Interviewer: The target is an anti-sigma factor antagonist from Chloroflexota: MNITSHEQDDVMIVTLDGRVDSEGAIDLDLALQTALLEGHYKLILDMANVRYLNSAGLRTLADVLTQSRDHDGDLKLVSLNPKVERVFQIIGFDKFFNIYSDLDSAISAFS

The starting nanobody is: QVQLQESGGGLVQAGGSLRLSCAASGNISLTYFMGWYRQAPGKEREFVAAIDRSGHTGYADSVKGRFTISRDNAKNTVYLQMNSLKPEDTAVYYCASFIPEYWGQGTQVTVSS

Here is the predicted structure of the unmutated complex.
Amino acid sequence: MNITSHEQDDVMIVTLDGRVDSEGAIDLDLALQTALLEGHYKLILDMANVRYLNSAGLRTLADVLTQSRDHDGDLKLVSLNPKVERVFQIIGFDKFFNIYSDLDSAISAFS
Amino acid sequence: QVQLQESGGGLVQAGGSLRLSCAASGNISLTYFMGWYRQAPGKEREFVAAIDRSGHTGYADSVKGRFTISRDNAKNTVYLQMNSLKPEDTAVYYCASFIPEYWGQGTQVTVSS
């Protein structure tokens, strides 16, 4: 899985391309935990090109959400595909995470 | 290893209240995200409410304002206070953790009109 990031103002935008399987979940966790350690607590995760998300990936998202909010930030999610969105609805994650259809909406919500 | 045990279900008249409890055994550090789910006869299991380790909560729209989830980490227990109960709240209520995933056996709630 390919992970890139860039900062816009005080918001860090992390872009995922691929599958969050066993190996992808390790890569995702390392990238997001590193961002938190570097003091980036306003996070956007662009998931437009995420085809699959396993339970380990879900754990990482919940952990990072809690940590970012503990520092008055947030983890905002962008462009969930319908299969991932359905999983979120079943477990109730759609009621915890701030989810947007596009990147500009997520950026604006931090303003 | 974590086991979840629900209690507090029963029969109640519409407009009444119940408090469900979910006691978790084992290491509390394994129960990161706790929730309540329910399944009515002939329907799929649906989300009711959840709480994270820091006390942030989320609710299904159908229960918002009537149900309150809370957590007592010292007792390793999650509660669901259900007020203003309606017949459509009749279901088996399950306590669950999803990270990692554990499910209780369920407790029946029956709301009579």

Where do they meet?

Designer: On a largely helical surface, where target Leu58, Ile91, Phe93 and Phe96 offer hydrophobic contacts beside polar Arg59, Asp63, Thr66, Asp70 and Lys95. Numbering runs sequentially along each chain, without an antibody scheme. All structures and binding outcomes here are predictions, with no measurements behind them.

Interviewer: What does the nanobody mutation Gly58→Leu do? This CDR2 glycine grazes target Lys95 and Phe96.

Designer: It is predicted to destabilize the complex severely. No reliable pose emerges, so crowding is only a guess.

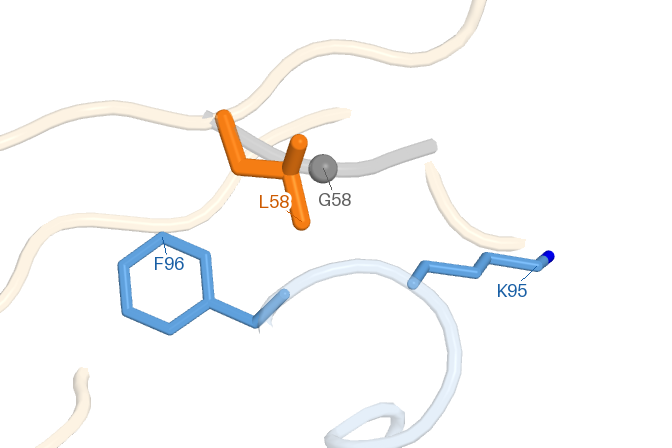
Gly58→Leu near target Lys95 and Phe96, with the old residue gray, the new one orange and target residues blue. The close-ups each come from a single predicted structure, whose polar contacts are dashed; some don't hold up in repeat predictions, and the text doesn't count them.

Interviewer: And Pro100→Leu in CDR3, where proline makes no lasting target contact?

Designer: This variant ranks far higher and becomes the reference, the design to beat. Leucine makes no lasting contact either, but binder Glu101 gains a salt bridge to target Arg59, while binder Phe98 leaves target Ile91. Removing proline's backbone constraint may let the loop settle differently.

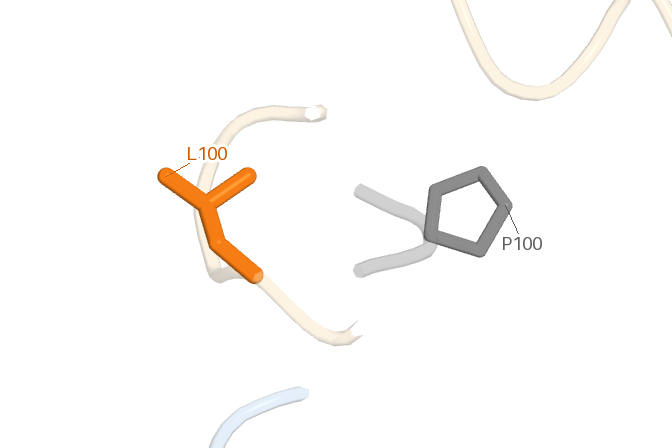
Pro100→Leu, with the old binder laid onto the new pose and no target residue close enough to draw.

Interviewer: What about Glu101→Gly, at that bridge to target Arg59?

Designer: The modelled interaction gets weaker. The bridge disappears, and new contacts from binder Phe98 and Leu100 apparently cannot compensate.

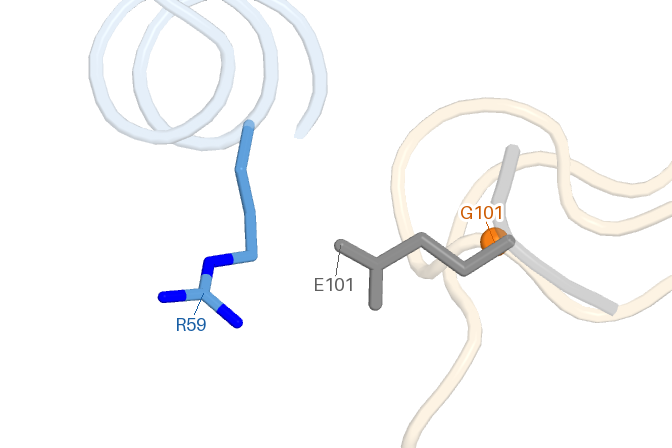
Glu101→Gly beside target Arg59.

Interviewer: CDR3's Ile99 rests against target Ser55 and Leu58. How does Ile99→Ser fare?

Designer: It is expected to hurt. Serine only brushes those residues and target Arg59, probably leaving hydrophobic surface poorly covered.

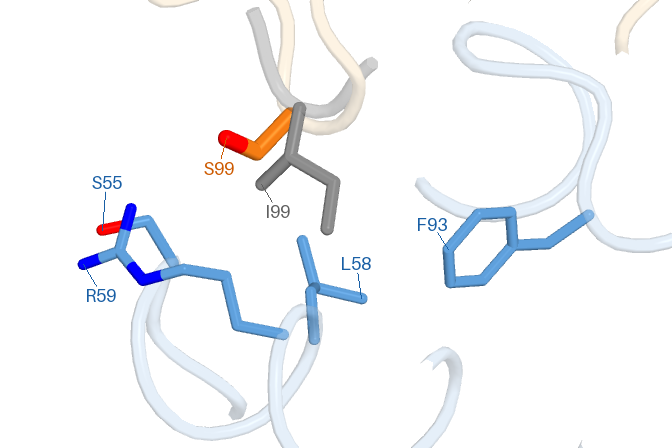
Ile99→Ser among target Ser55, Leu58, Arg59 and Phe93.

Interviewer: Take Phe33→Met with Ile51→Leu. CDR1's Phe33 lies against target Phe96, which CDR2's Ile51 only skims.

Designer: The pair ranks lower. Methionine reaches target Phe93 and Phe96, and leucine stays peripheral. Losing the aromatic ring may matter, but the two effects can't be separated.

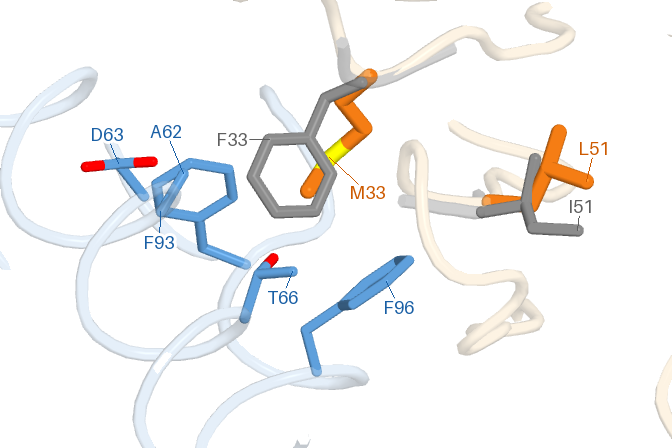
Phe33→Met and Ile51→Leu, with target Ala62, Asp63, Thr66, Phe93 and Phe96.

Interviewer: And Ile99→Phe, again at the contact with target Ser55 and Leu58?

Designer: The modelled interaction is essentially unchanged, so isoleucine stays. The ring meets target Leu58, Arg59, Ala62 and Phe93, but binder Glu101 loses its bridge. The gain and loss may cancel.

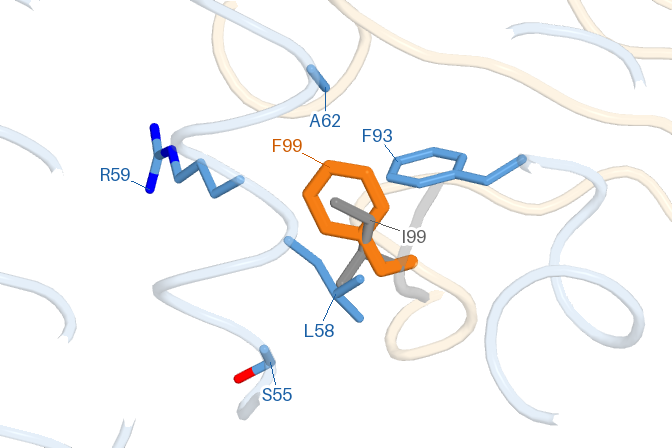
Ile99→Phe among target Ser55, Leu58, Arg59, Ala62 and Phe93.

Interviewer: What does Gly58→Leu do in this reference, where glycine still skims target Lys95 and Phe96?

Designer: It ranks far lower, again without a trustworthy pose. The CDR3 change evidently doesn't make leucine acceptable here.

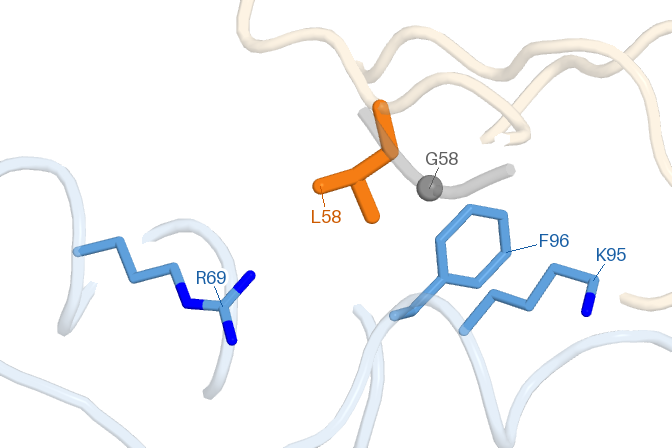
Gly58→Leu near target Arg69, Lys95 and Phe96.

Interviewer: CDR2's Asp52 hydrogen-bonds to target Thr66 and nestles against it and Phe96. What about Asp52→Glu?

Designer: That is expected to hurt badly. Glutamate keeps the hydrogen bond and adds a salt bridge to target Arg69, but the snug packing goes, as does binder Ser54's bond to target Asp70. The extra length probably displaces the loop.

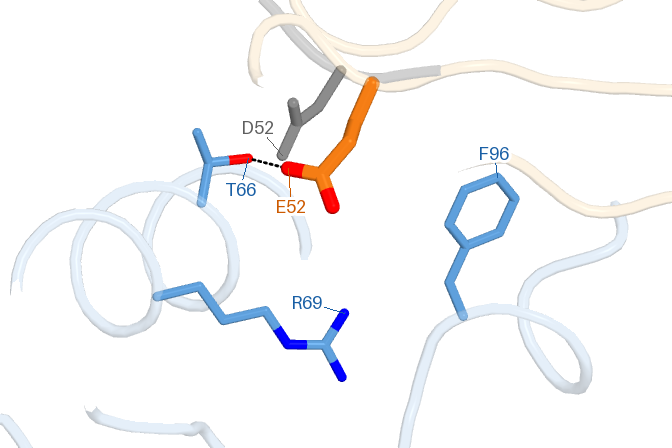
Asp52→Glu with target Thr66, Arg69 and Phe96.

Interviewer: And Phe33→Ile alone, replacing the ring against target Phe96?

Designer: The modelled interaction weakens. Isoleucine touches target Ala62 and Phe96, yet, like methionine, it lacks a flat aromatic face, which may suit this patch better.

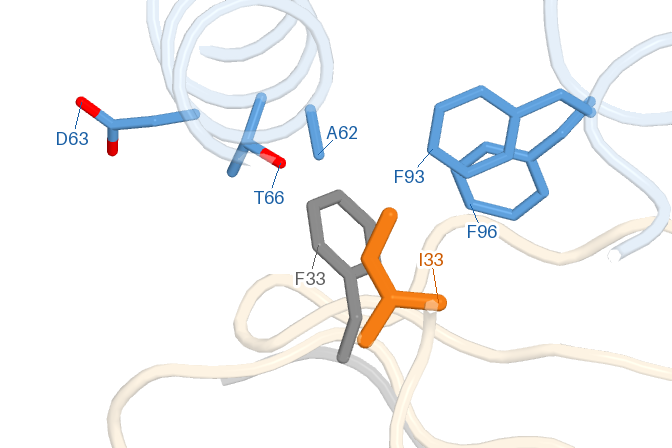
Phe33→Ile with target Ala62, Asp63, Thr66, Phe93 and Phe96.

Interviewer: How does Glu101→Asp fare at the bridge to target Arg59?

Designer: It ranks about level, and glutamate stays. Aspartate keeps the bridge, though binder Ile99 leaves target Ser55. Charge seems to matter more here than length.

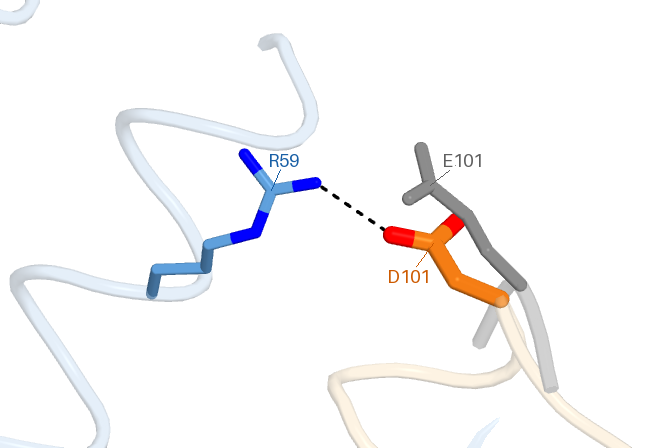
Glu101→Asp beside target Arg59.

Interviewer: Consider Asp52→Thr with Tyr59→Gln, both in CDR2. Asp52 engages target Thr66 and Phe96, while Tyr59 grazes target Lys95.

Designer: Together they are predicted to destabilize the complex greatly. Threonine still touches target Phe96 but loses the bond to Thr66, glutamine remains marginal, and binder Tyr32 gains a bond to target Arg59's backbone. The lost bond is a plausible cause, though neither mutation is isolated.

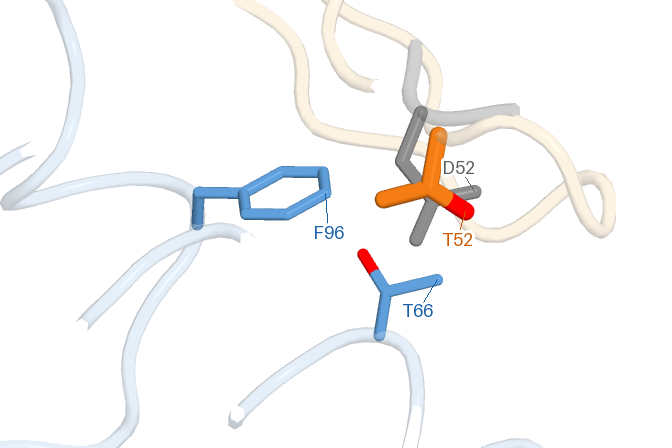
Asp52→Thr with target Thr66 and Phe96.

Interviewer: What about Gly58→Phe, at that light contact with target Lys95 and Phe96?

Designer: The modelled interaction gets much weaker. Both the new ring and binder Phe47 gain contact with target Phe96, so the contacts alone don't explain it.

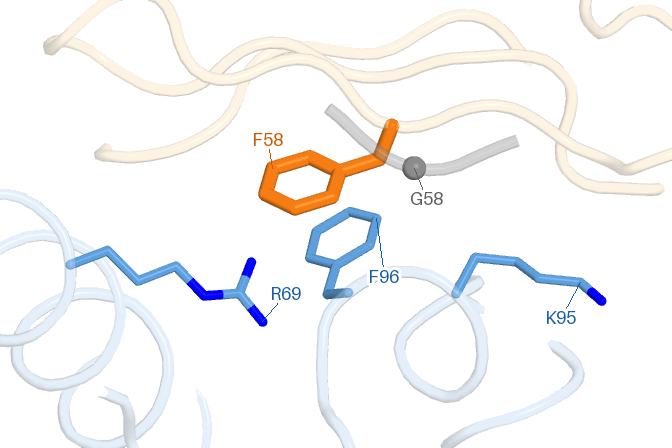
Gly58→Phe near target Arg69, Lys95 and Phe96.

Interviewer: In the reference, CDR1's Tyr32 just brushes target Arg59. What does Tyr32→Asn do?

Designer: It is predicted to stabilize the complex, and this variant becomes the reference. Asparagine hydrogen-bonds to target Asp63, Thr66 and the backbone of Ala62. A compact amide that both donates and accepts hydrogen bonds likely suits this polar stretch of helix.

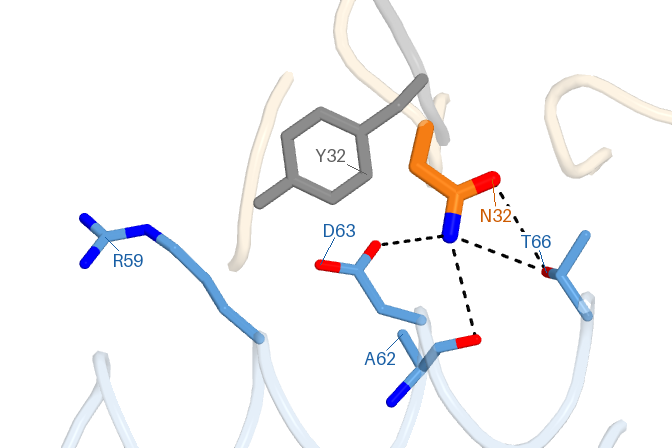
Tyr32→Asn with target Arg59, Ala62, Asp63 and Thr66.

Interviewer: And Gly58→Gln, a polar replacement for the glycine skimming target Lys95 and Phe96?

Designer: It ranks far lower. Glutamine touches both and bonds to target Lys95's backbone, but contacts shift elsewhere, with binder Tyr37 losing its packing against target Ile91. Given leucine and phenylalanine too, I infer that this position needs glycine's small size or backbone freedom.

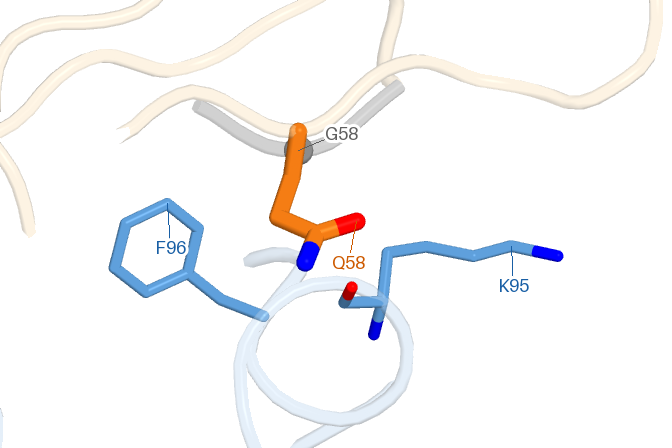
Gly58→Gln near target Lys95 and Phe96.

Interviewer: How about Ile28→Thr with Phe98→Tyr? CDR1's Ile28 has no lasting target contact, and CDR3's Phe98 leans on target Arg59.

Designer: The pair is expected to help, and both enter the reference. Tyrosine keeps that contact and adds a hydrogen bond to it through its own backbone, while threonine stays off the interface. Binder Phe33 gains target Ile91, and binder Asn32 loses its bond to target Ala62. The fit may be better overall, but neither mutation can take sole credit.

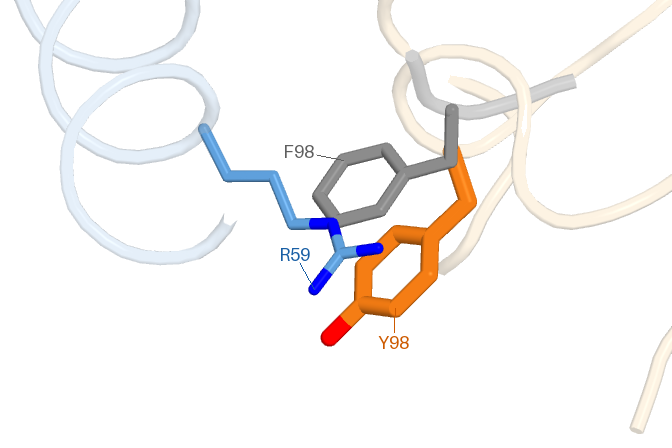
Phe98→Tyr beside target Arg59.

Interviewer: Binder Tyr98 and Glu101 now both hold target Arg59. What happens with Tyr98→Asp plus Glu101→Lys?

Designer: The ranking hardly moves, so the reference stands. Aspartate takes over the salt bridge, while lysine puts a like charge near the arginine. Binder Asn32 gains a bond to target Asp63, and binder Ala50 meets target Phe96. Apparently the acidic partner can sit elsewhere in the loop.

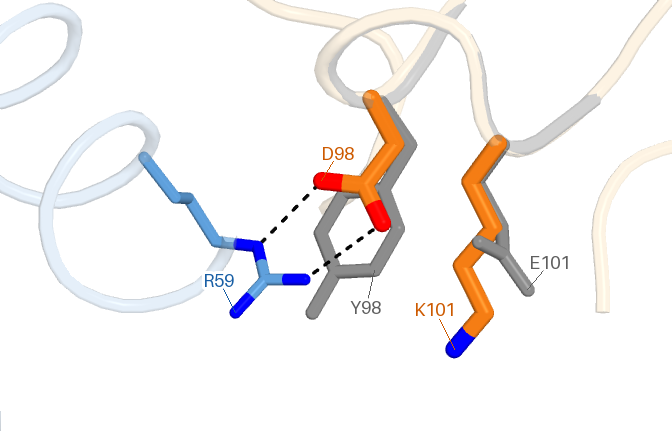
Tyr98→Asp and Glu101→Lys around target Arg59.

Interviewer: And Asp52→Glu with Ile99→Phe? Asp52 engages target Thr66 and Phe96, and Ile99 now contacts target Leu58, Arg59, Ile91 and Phe93.

Designer: The modelled interaction weakens sharply. Glutamate still bonds to target Thr66, and phenylalanine meets target Leu58, Ala62 and Phe93. However, binder Phe33, Arg53 and Ser54 lose their links to target Ile91, Asp63 and Asp70, respectively. The earlier single mutations point to glutamate as the likelier cause.

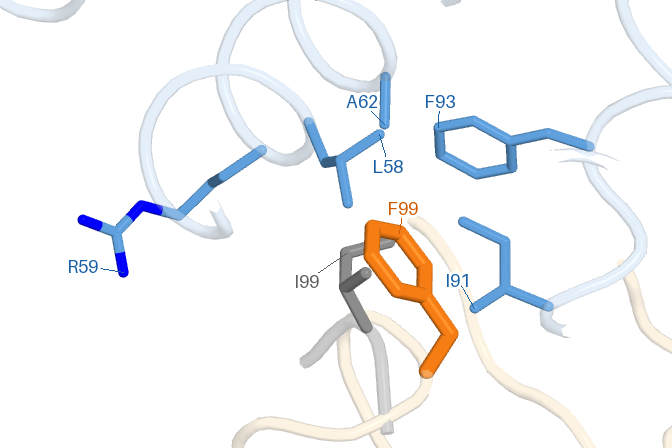
Ile99→Phe among target Leu58, Arg59, Ala62, Ile91 and Phe93.

Interviewer: Which design comes out best?

Designer: The one carrying Ile28→Thr, Tyr32→Asn, Phe98→Tyr and Pro100→Leu. It ranks far above the start, with a confidently predicted interface: QVQLQESGGGLVQAGGSLRLSCAASGNTSLTNFMGWYRQAPGKEREFVAAIDRSGHTGYADSVKGRFTISRDNAKNTVYLQMNSLKPEDTAVYYCASYILEYWGQGTQVTVSS

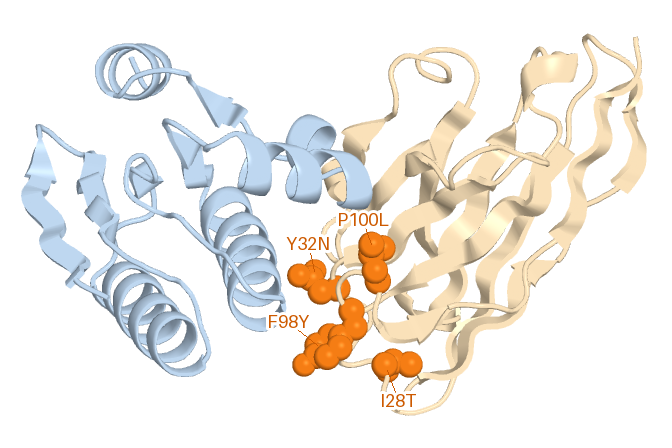
The whole final complex, with the target pale blue, the binder pale orange and side chains that differ from the start as orange spheres.

Interviewer: So what does this target want from a binder?

Designer: The predictions favor hydrophobic cover for target Leu58, Ile91, Phe93 and Phe96, supplied by an aromatic at binder position 33, a sizeable nonpolar residue at 99, and leucine rather than proline at 100. Framework Tyr37 and Phe47 also contact target Ile91.

Around that patch, they favor short polar side chains, binder Asn32 and Asp52, for target Thr66, and an acidic CDR3 residue for target Arg59, with binder Tyr98 alongside. Binder Arg53, Ser54 and Asp61 pair with target Asp63, Asp70 and Lys95, respectively, though no variant tests them directly.

They disfavor adding bulk at binder Gly58, lengthening Asp52, shrinking Ile99 to serine, or leaving target Arg59 without an acidic partner. A new contact is worth little if it unsettles those already in place.